Researcher: The target is a BON domain-containing protein from a Chloroflexota bacterium, possibly just one domain of it. The site spans a helix, a loop and a strand, and the binder is an antibody Fv.

Target sequence: MNEPIYNLQHQIQAAFMEDRDMKDYGIEVLDSNGIVTLRGTVPTQAIGDRAEAIVREMDGVTSVINELDVV

Starting binder: VH: EVQLLESGGGLVQPGGSLRLSCAASGFTFSSLLMAWVRQAPGKGLEWVSRIGRRSGSTHYADSVKGRFTISRDNSKNTLYLQMNSLRAEDTAVYYCAGEQYVYLGLGGYEYLPGFQHWGQGTLVTVSS VL: DIQMTQSPSSLSASVGDRVTITCRASQSINSYLAWYQQKPGKAPKLLIYKASILHTGVPSRFSGSGSGTEFSLTISGLQPDDFATYYCQQLFTLPYTFGQGTKVEIK

Folding the sequences together gives this model.
């Protein structure tokens, strides 16, 4: 593996930062060989769904476990 | 109105190669996740490969991994499948399919995976 | 890979009947299941997203239910246009596998 330990996790956080509607929610991203878990709180279901959609199409991701809570 | 049209199918000998194309019209092609799904004669549907819209990321079914390459050219609104080292079990109608995320508005956005747009298919026959 | 098993493989029913097709996943897929209709010589047509949400333009006689590993598609008041083969597909984890199909024949 030529990549750093957090490369996919960092790529995901960068994708969140670049997305027009996904800013500064503090979503925790955990990667286990392409199975990505999203944890934390978001203000709406729409934001949680958007986070999942962004992650699901990224290179190296095979599934997303969405553990985001709406508050 | 969204339209997808596959081309490039035909008869090829085992070990040969073909390149399939899927021409898209009537929508913003760059906004779709694209996939190839195949169906052997008299059989069910088999998911083959997918390519993302954001990064162009790709995934393949194990049965085709290493032999098939999915690609897209958004400037030409075209999806491709390069098929190398073809085998008899690759004989099928090949469909291109597109997935568009459904957005229901603020507080109602739902992630609804599923392929809403399909071409009519192109037949690939791998036979001696 | 997640295996999707449909039952029955085929069925015959009369116009007006209520029919139910089931789909079982080899492991939990939460609600990430789609249903498709396919008529001979035609491409598949999406009916239902996420186990239970009708795609735009799909008649209300179609409904879906289930989560986890067990899912069903119900046609209430079967019409001649419903003569087709139906497929489920999981979209939880790659590869996004299909069930083997259920052929519905109208007597």
């Amino acid at each position: 593996m030529n990549e750093p330990i957090y490369n996919l996790q960092h790529q995901i956080q960068a994708a969140f930062m670049e997305d027009r509607d996904m800013k500064d929610y503090g979503i925790e991203v955990l990667d286990s060989n392409g199975i990505v878990t999203l944890r934390g709180t978001v203000p709406t279901q729409a934001i949680g769904d958007r986070a999942e959609a962004i992650v699901r199409e990224m290179d190296g991701v095979t599934s997303v476990i969405n553990e985001l809570d709406v508050v | 109105e969204v339209q997808l049209l596959e081309s490039g199918g035909g008869l090829v000998q085992p070990g040969g190669s073909l390149r399939l194309s899927c021409a898209a019209s009537g929508f913003t092609f760059s906004s779709l996740l694209m996939a190839w799904v195949r169906q052997a004669p008299g059989k069910g549907l088999e998911w083959v490969s997918r390519i993302g819209r954001r990064s162009g990321s790709t995934h393949y079914a194990d049965s085709v991994k290493g032999r098939f390459t999915i690609s897209r050219d958004n400037s030409k609104n075209t999806l491709y499948l390069q098929m190398n080292s073809l085998r008899a079990e690759d004989t099928a109608v090949y469909y291109c399919a597109g997935e568009q995320y459904v957005y229901l508005g603020l507080g109602g956005y739902e992630y609804l995976p599923g392929f809403q747009h399909w071409g009519q298919g192109t037949l690939v026959t791998v036979s001696s | 890979d997640i295996q999707m098993t449909q039952s029955p493989s085929s069925l015959s029913a009369s116009v007006g009947d209520r029919v139910t097709i089931t789909c079982r996943a080899s492991q939990s897929i939460n609600s990430y299941l789609a249903w498709y209709q396919q008529k001979p010589g035609k491409a598949p047509k999406l009916l239902i997203y996420k186990a239970s949400i009708l795609h735009t333009g799909v008649p209300s006689r179609f409904s879906g239910s289930g989560s986890g590993t067990e899912f069903s598609l119900t046609i209430s008041g079967l019409q001649p246009d419903d003569f087709a083969t139906y497929y489920c597909q999981q979209l939880f984890t790659l590869p996004y596998t299909f069930g083997q199909g259920t052929k519905v024949e109208i007597k």

Modeller: Structures and outcomes here are all computed, with binding judged from predicted complexes rather than measured. HC and LC denote the binder's heavy and light chains, each numbered sequentially. The target's helix presents acidic Asp49, Glu52 and Glu57 around Ala53 and Arg56, followed by Asp59 and Thr62 in the loop and Ser63 in the strand.

Researcher: Estimate whether HC Tyr109 to Leu in CDR-H3, with LC Leu91 to Tyr in CDR-L3, improves, impairs or maintains binding.

Modeller: It likely impairs binding severely. HC Tyr109 grazes the target helix, and LC Leu91's backbone hydrogen-bonds to target Arg56. The variant has no reliable pose to explain the loss, and the starting design remains the reference.

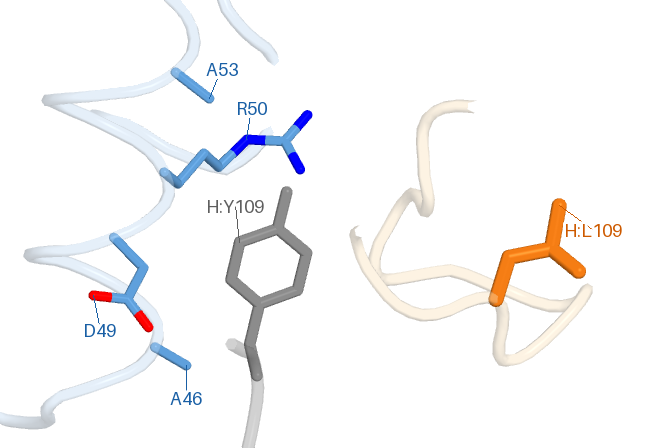
HC Tyr109 to Leu on the earlier pose, with the old side chain gray, the new orange, and target Ala46, Asp49, Arg50 and Ala53 blue. Throughout, dashed lines are the polar contacts of just the one model drawn; the text counts only contacts that most of the models share.

Researcher: Is HC Arg54 to His in CDR-H2, with LC Leu94 to Thr in CDR-L3, better, worse or the same?

Modeller: Far worse, as predicted. HC Arg54's backbone bonds to target Glu57, while LC Leu94 lies against target Thr62 and pairs with its backbone. Threonine offers less nonpolar surface, though the variant's placement is too uncertain to confirm that cause.

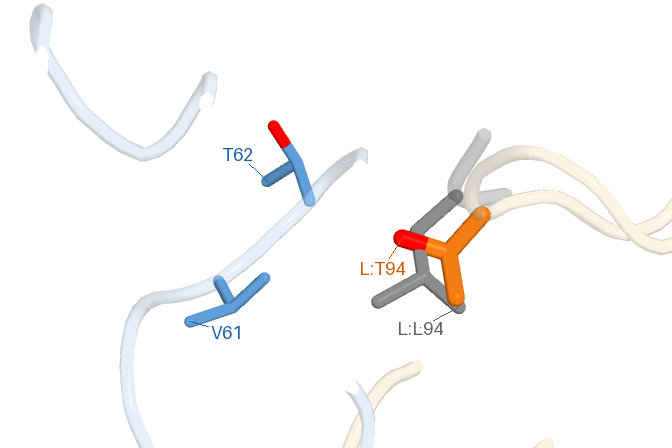
LC Leu94 to Thr beside target Val61 and Thr62.

Researcher: Characterise the effect of HC Ser57 to Ile in CDR-H2, with HC Tyr109 to Val.

Modeller: Strongly unfavourable for predicted binding. HC Ser57 hydrogen-bonds to target Glu57's backbone and nestles against Asp59. Isoleucine has no hydroxyl, and valine removes the ring near the helix. No dependable complex emerges.

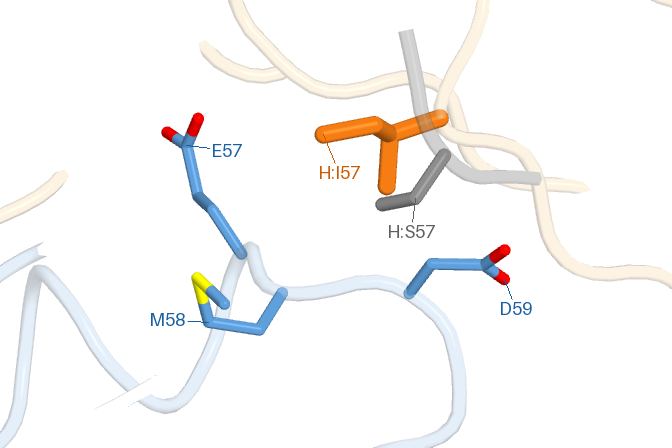
HC Ser57 to Ile beside target Glu57, Met58 and Asp59.

Researcher: Estimate the effect of HC Leu33 to Phe in CDR-H1, with HC Tyr101 to Arg in CDR-H3.

Modeller: It likely impairs binding greatly. HC Leu33 rests on target Glu57, and HC Tyr101 on target Ala53. Added bulk or charge may fit poorly, but the new contacts are unresolved.

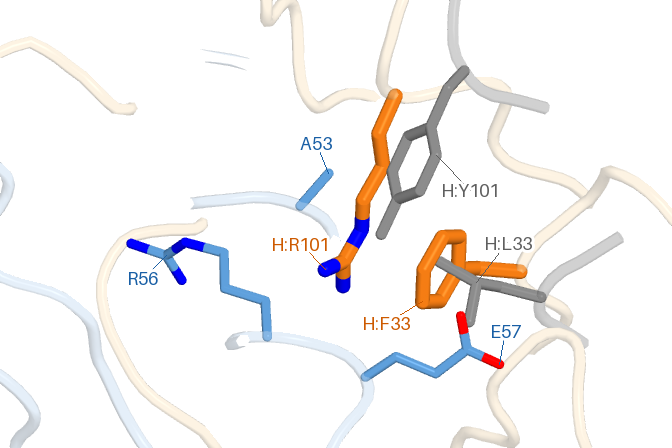
HC Tyr101 to Arg and HC Leu33 to Phe with target Ala53, Arg56 and Glu57.

Researcher: How does HC Ser57 to Lys, with LC Phe92 to Leu in CDR-L3, compare with the reference?

Modeller: Predicted binding is far worse. LC Phe92's backbone originally bonds to target Arg56. Lysine might seem suited to target Asp59, but it replaces a compact hydroxyl with a long chain, and the variant cannot be placed convincingly.

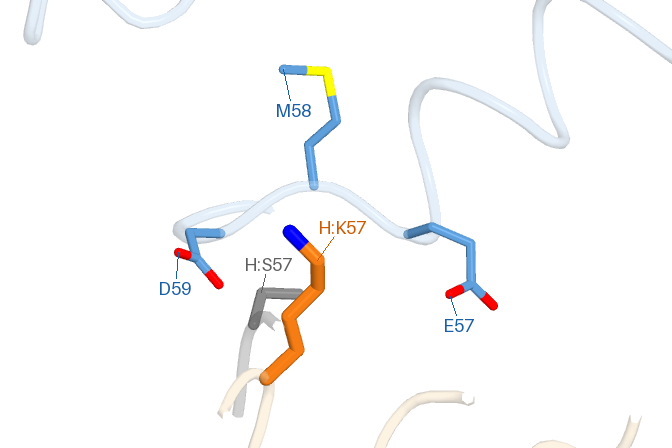
HC Ser57 to Lys beside target Glu57, Met58 and Asp59.

Researcher: Characterise HC Leu33 to Ala, with HC Tyr111 to Trp in CDR-H3.

Modeller: Unfavourable: modelled binding suffers. HC Tyr111 lies across target Asp49, Glu52, Ala53 and Arg56, hydrogen-bonding to Arg56 and, through its backbone, Asp49. Tryptophan keeps only the Arg56 packing, and alanine scarcely reaches target Glu57. HC Arg50 gains a salt bridge to that glutamate, but it, LC Leu91 and LC Tyr96 lose their bonds to target Arg56.

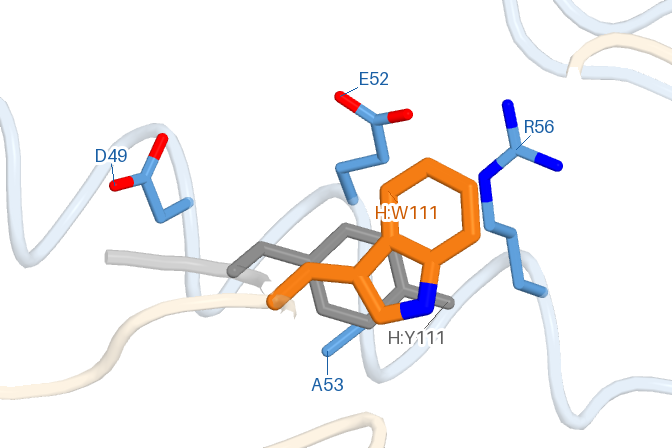
HC Tyr111 to Trp with target Asp49, Glu52, Ala53 and Arg56.

Researcher: What do you expect from HC Ser57 to Asn with LC Leu94 to Thr?

Modeller: It likely impairs binding badly. The original residues meet the target loop at Asp59 and Thr62 respectively. Asparagine stays polar, but without a trustworthy pose the contacts cannot explain the result.

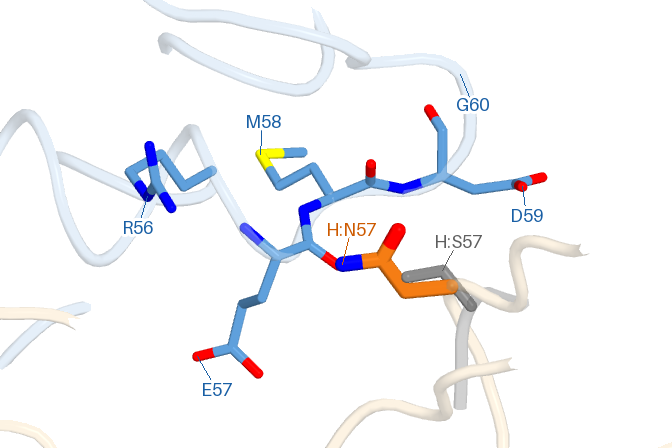
HC Ser57 to Asn on the earlier pose, with target Arg56 through Gly60.

Researcher: Is HC Arg53 to Lys in CDR-H2, with HC Glu110 to Arg in CDR-H3, better, worse or the same?

Modeller: Better in the prediction, and both changes enter the reference. HC Lys53 preserves arginine's backbone bond, packing and salt bridge with target Glu57. HC Glu110 only brushes target Asp49, whereas arginine forms a salt bridge with it and packs against it and target Gln45. LC Tyr32, in CDR-L1, loses its packing on target Arg56. Replacing like charges with opposite ones plausibly helps, though neither change is isolated.

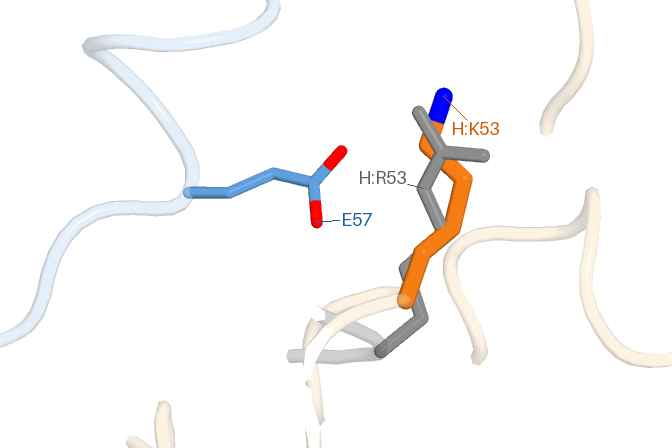
HC Arg53 to Lys beside target Glu57.

Researcher: Characterise LC Leu91 to Tyr with LC Leu94 to Thr.

Modeller: Very unfavourable for predicted binding. These leucines make backbone bonds to target Arg56 and Thr62 respectively. Their side chains may shape CDR-L3 for those bonds, but the variant's geometry is uncertain.

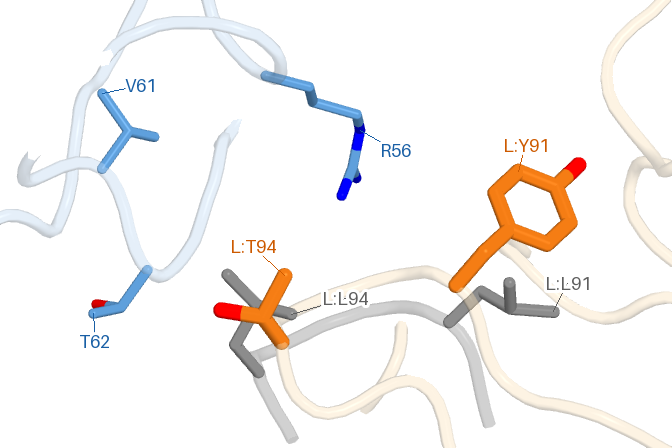
LC Leu94 to Thr and LC Leu91 to Tyr with target Arg56, Val61 and Thr62.

Researcher: Estimate the effect of HC Arg54 to Val, with LC Tyr96 to Arg in CDR-L3.

Modeller: It likely impairs binding sharply. HC Arg54 now only skims target Glu57, while LC Tyr96 hydrogen-bonds to target Arg56. Facing arginines could repel, although no credible pose shows this.

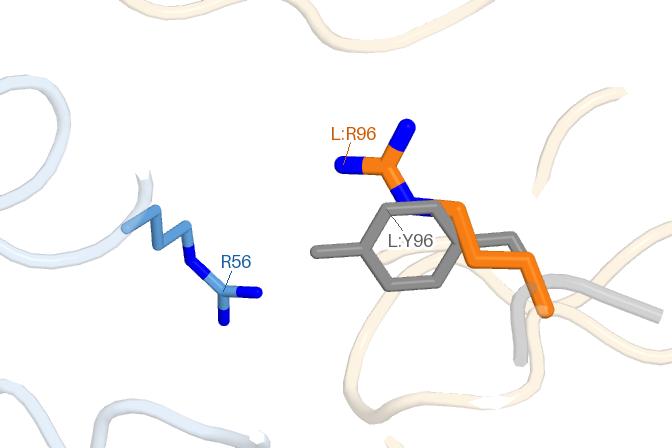
LC Tyr96 to Arg beside target Arg56.

Researcher: How does the step combining HC Gly52 to Ala, in CDR-H2, and HC Tyr101 to Asn compare?

Modeller: Predicted binding is better, so both join the reference. Alanine, like glycine, hardly meets target Glu57, and asparagine gives up the packing on target Ala53 without a steady replacement. Elsewhere, LC Tyr32 regains packing on target Arg56, and LC Phe92 gains backbone bonds to target Arg56 and Ser63. HC Arg110 leaves target Gln45, while LC Leu91 and LC Thr93 lose bonds to target Arg56 and Thr62 respectively. The benefit seems indirect, perhaps a resettling of the interface.

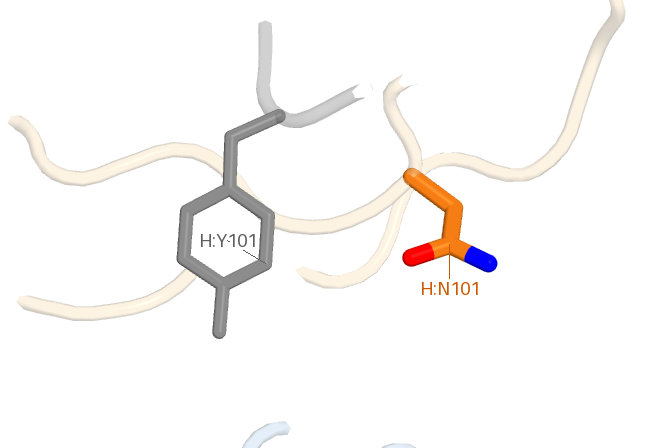
HC Tyr101 to Asn, with the old binder laid onto the new pose and no target residue close enough to draw.

Researcher: Characterise HC Lys53 to Val with HC Tyr109 to Phe.

Modeller: Unfavourable: computed binding weakens. Valine keeps the backbone bond to target Glu57 but loses lysine's packing. The HC 109 ring shifts from target Ala46 and Arg50 to Asp49, Arg50 and Ala53. HC Arg54 and LC Leu91 regain backbone bonds, but LC Phe92 and LC Thr93 let go of target Ser63, which may contribute to the loss.

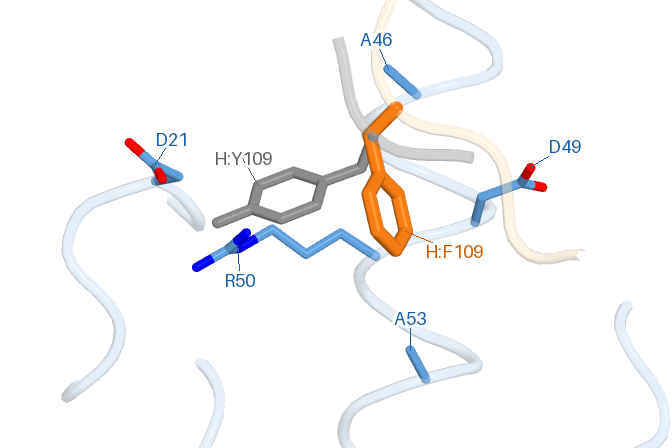
HC Tyr109 to Phe with target Ala46, Asp49, Arg50 and Ala53.

Researcher: Estimate the effect of HC Tyr109 to Lys with LC Phe92 to Trp.

Modeller: It likely impairs binding heavily. Lysine loses tyrosine's packing and merely grazes target Ala46, perhaps repelled by target Arg50. Tryptophan reaches target Ile65, but the backbone bonds to Arg56 and Ser63 disappear, as does LC Thr93's hold on Ser63. Gains elsewhere, including HC Tyr111 bonding to target Arg56, apparently cannot compensate.

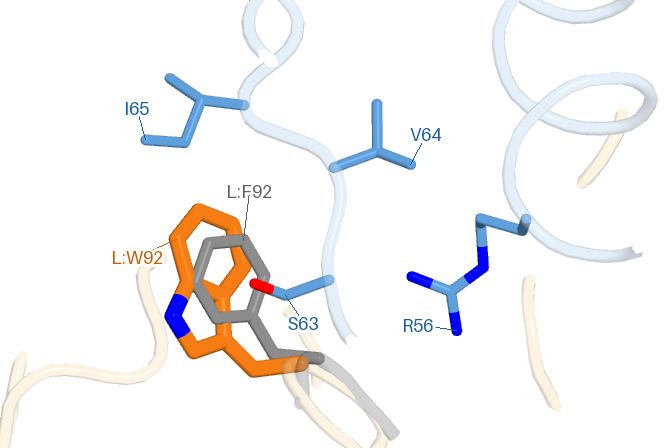
LC Phe92 to Trp with target Arg56, Ser63, Val64 and Ile65.

Researcher: Is HC Ser57 to Trp, with HC Gly108 to Leu in CDR-H3, better, worse or the same?

Modeller: Far worse, by prediction. Tryptophan spreads over target Glu57, Met58 and Asp59 but loses serine's current hydrogen bond to Asp59. Glycine skims target Ala46, while leucine finds no steady contact. Target Arg56 gains other contacts but loses its bond from LC Phe92, and HC Tyr111 loses its bond to target Asp49 and packing on Glu52. The extra bulk may displace the binder.

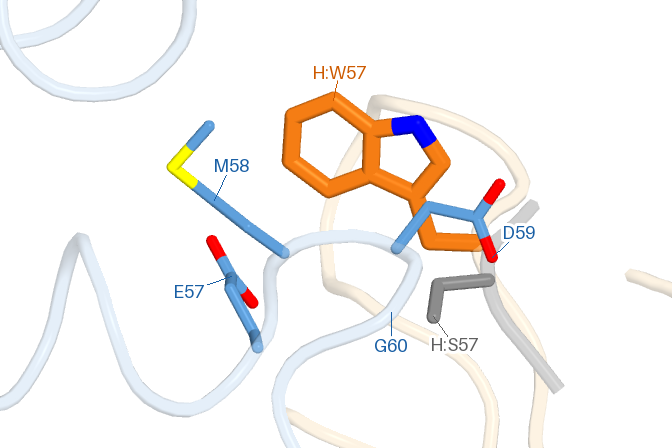
HC Ser57 to Trp beside target Glu57 through Gly60.

Researcher: Characterise HC Ser57 to Thr with HC Tyr111 to Ser.

Modeller: Strongly unfavourable in the model. Threonine keeps a hydroxyl but adds a branch near target Asp59, and serine removes the ring covering the helix. Lost packing is a plausible cause, though no clear pose results.

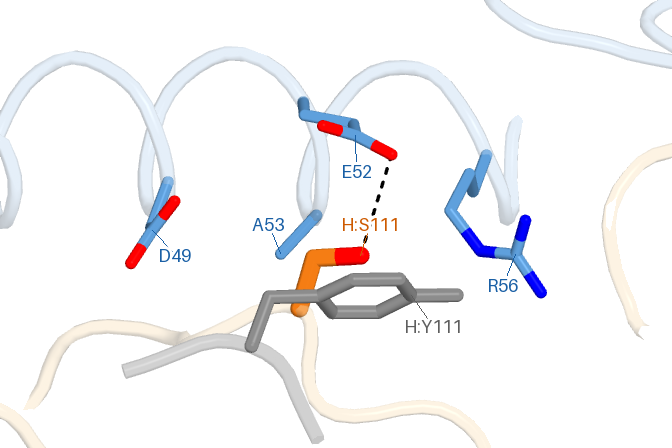
HC Tyr111 to Ser with target Asp49, Glu52, Ala53 and Arg56.

Researcher: Estimate the effect of HC Ser57 to Met with LC Tyr32 to Arg.

Modeller: It likely impairs binding severely. Methionine lacks the hydroxyl that bonds to target Asp59. LC Tyr32 bonds to target Glu52 and leans on it and Arg56, so arginine might attract one but repel the other. The new arrangement is unresolved.

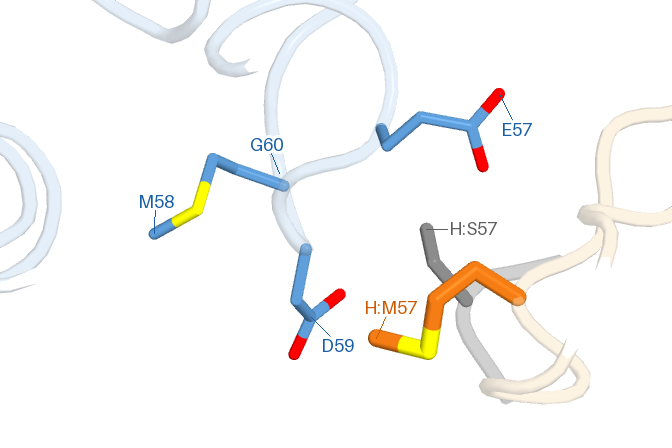
HC Ser57 to Met beside target Glu57 through Gly60.

Researcher: Which design is best overall?

Modeller: The reference carrying HC Gly52 to Ala, Arg53 to Lys, Tyr101 to Asn and Glu110 to Arg. It is predicted to bind far better than the start, with moderate confidence in its interface.

Final binder: VH: EVQLLESGGGLVQPGGSLRLSCAASGFTFSSLLMAWVRQAPGKGLEWVSRIAKRSGSTHYADSVKGRFTISRDNSKNTLYLQMNSLRAEDTAVYYCAGEQNVYLGLGGYRYLPGFQHWGQGTLVTVSS VL: DIQMTQSPSSLSASVGDRVTITCRASQSINSYLAWYQQKPGKAPKLLIYKASILHTGVPSRFSGSGSGTEFSLTISGLQPDDFATYYCQQLFTLPYTFGQGTKVEIK

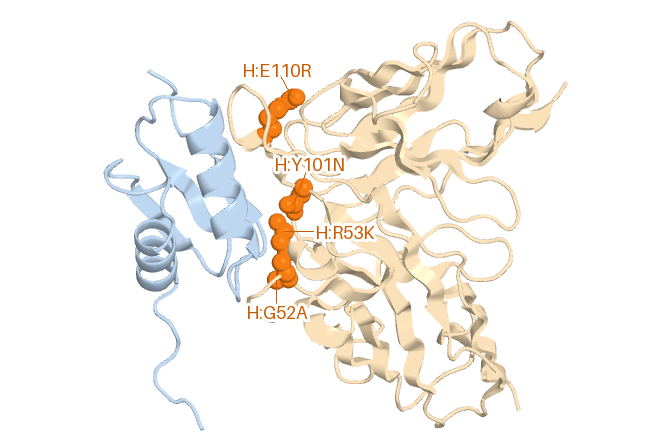
The final complex, with the target pale blue, the binder pale orange and the changed side chains as orange spheres.

Researcher: What does this target want from a binder?

Modeller: The predictions favour tyrosines along the target helix: HC Tyr109 on Ala46 and Arg50, HC Tyr111 across Asp49, Glu52, Ala53 and Arg56, and LC Tyr32 on Glu52 and Arg56. They favour a long basic side chain at HC 53 against target Glu57, whose backbone HC Ser55 bonds to, and small, polar HC Ser57 at target Asp59. LC Phe92, Thr93 and Leu94 hold target Arg56, Ser63 and Thr62, largely through backbone bonds.

HC Ala52, Asn101 and Arg110 accompany the gains, though none is a main contact in the final interface. The predictions discourage enlarging HC Ser57, replacing those tyrosines, disturbing CDR-L3, or placing positive charge beside target Arg50 or Arg56. Because every step pairs changes, each single-position preference remains an inference.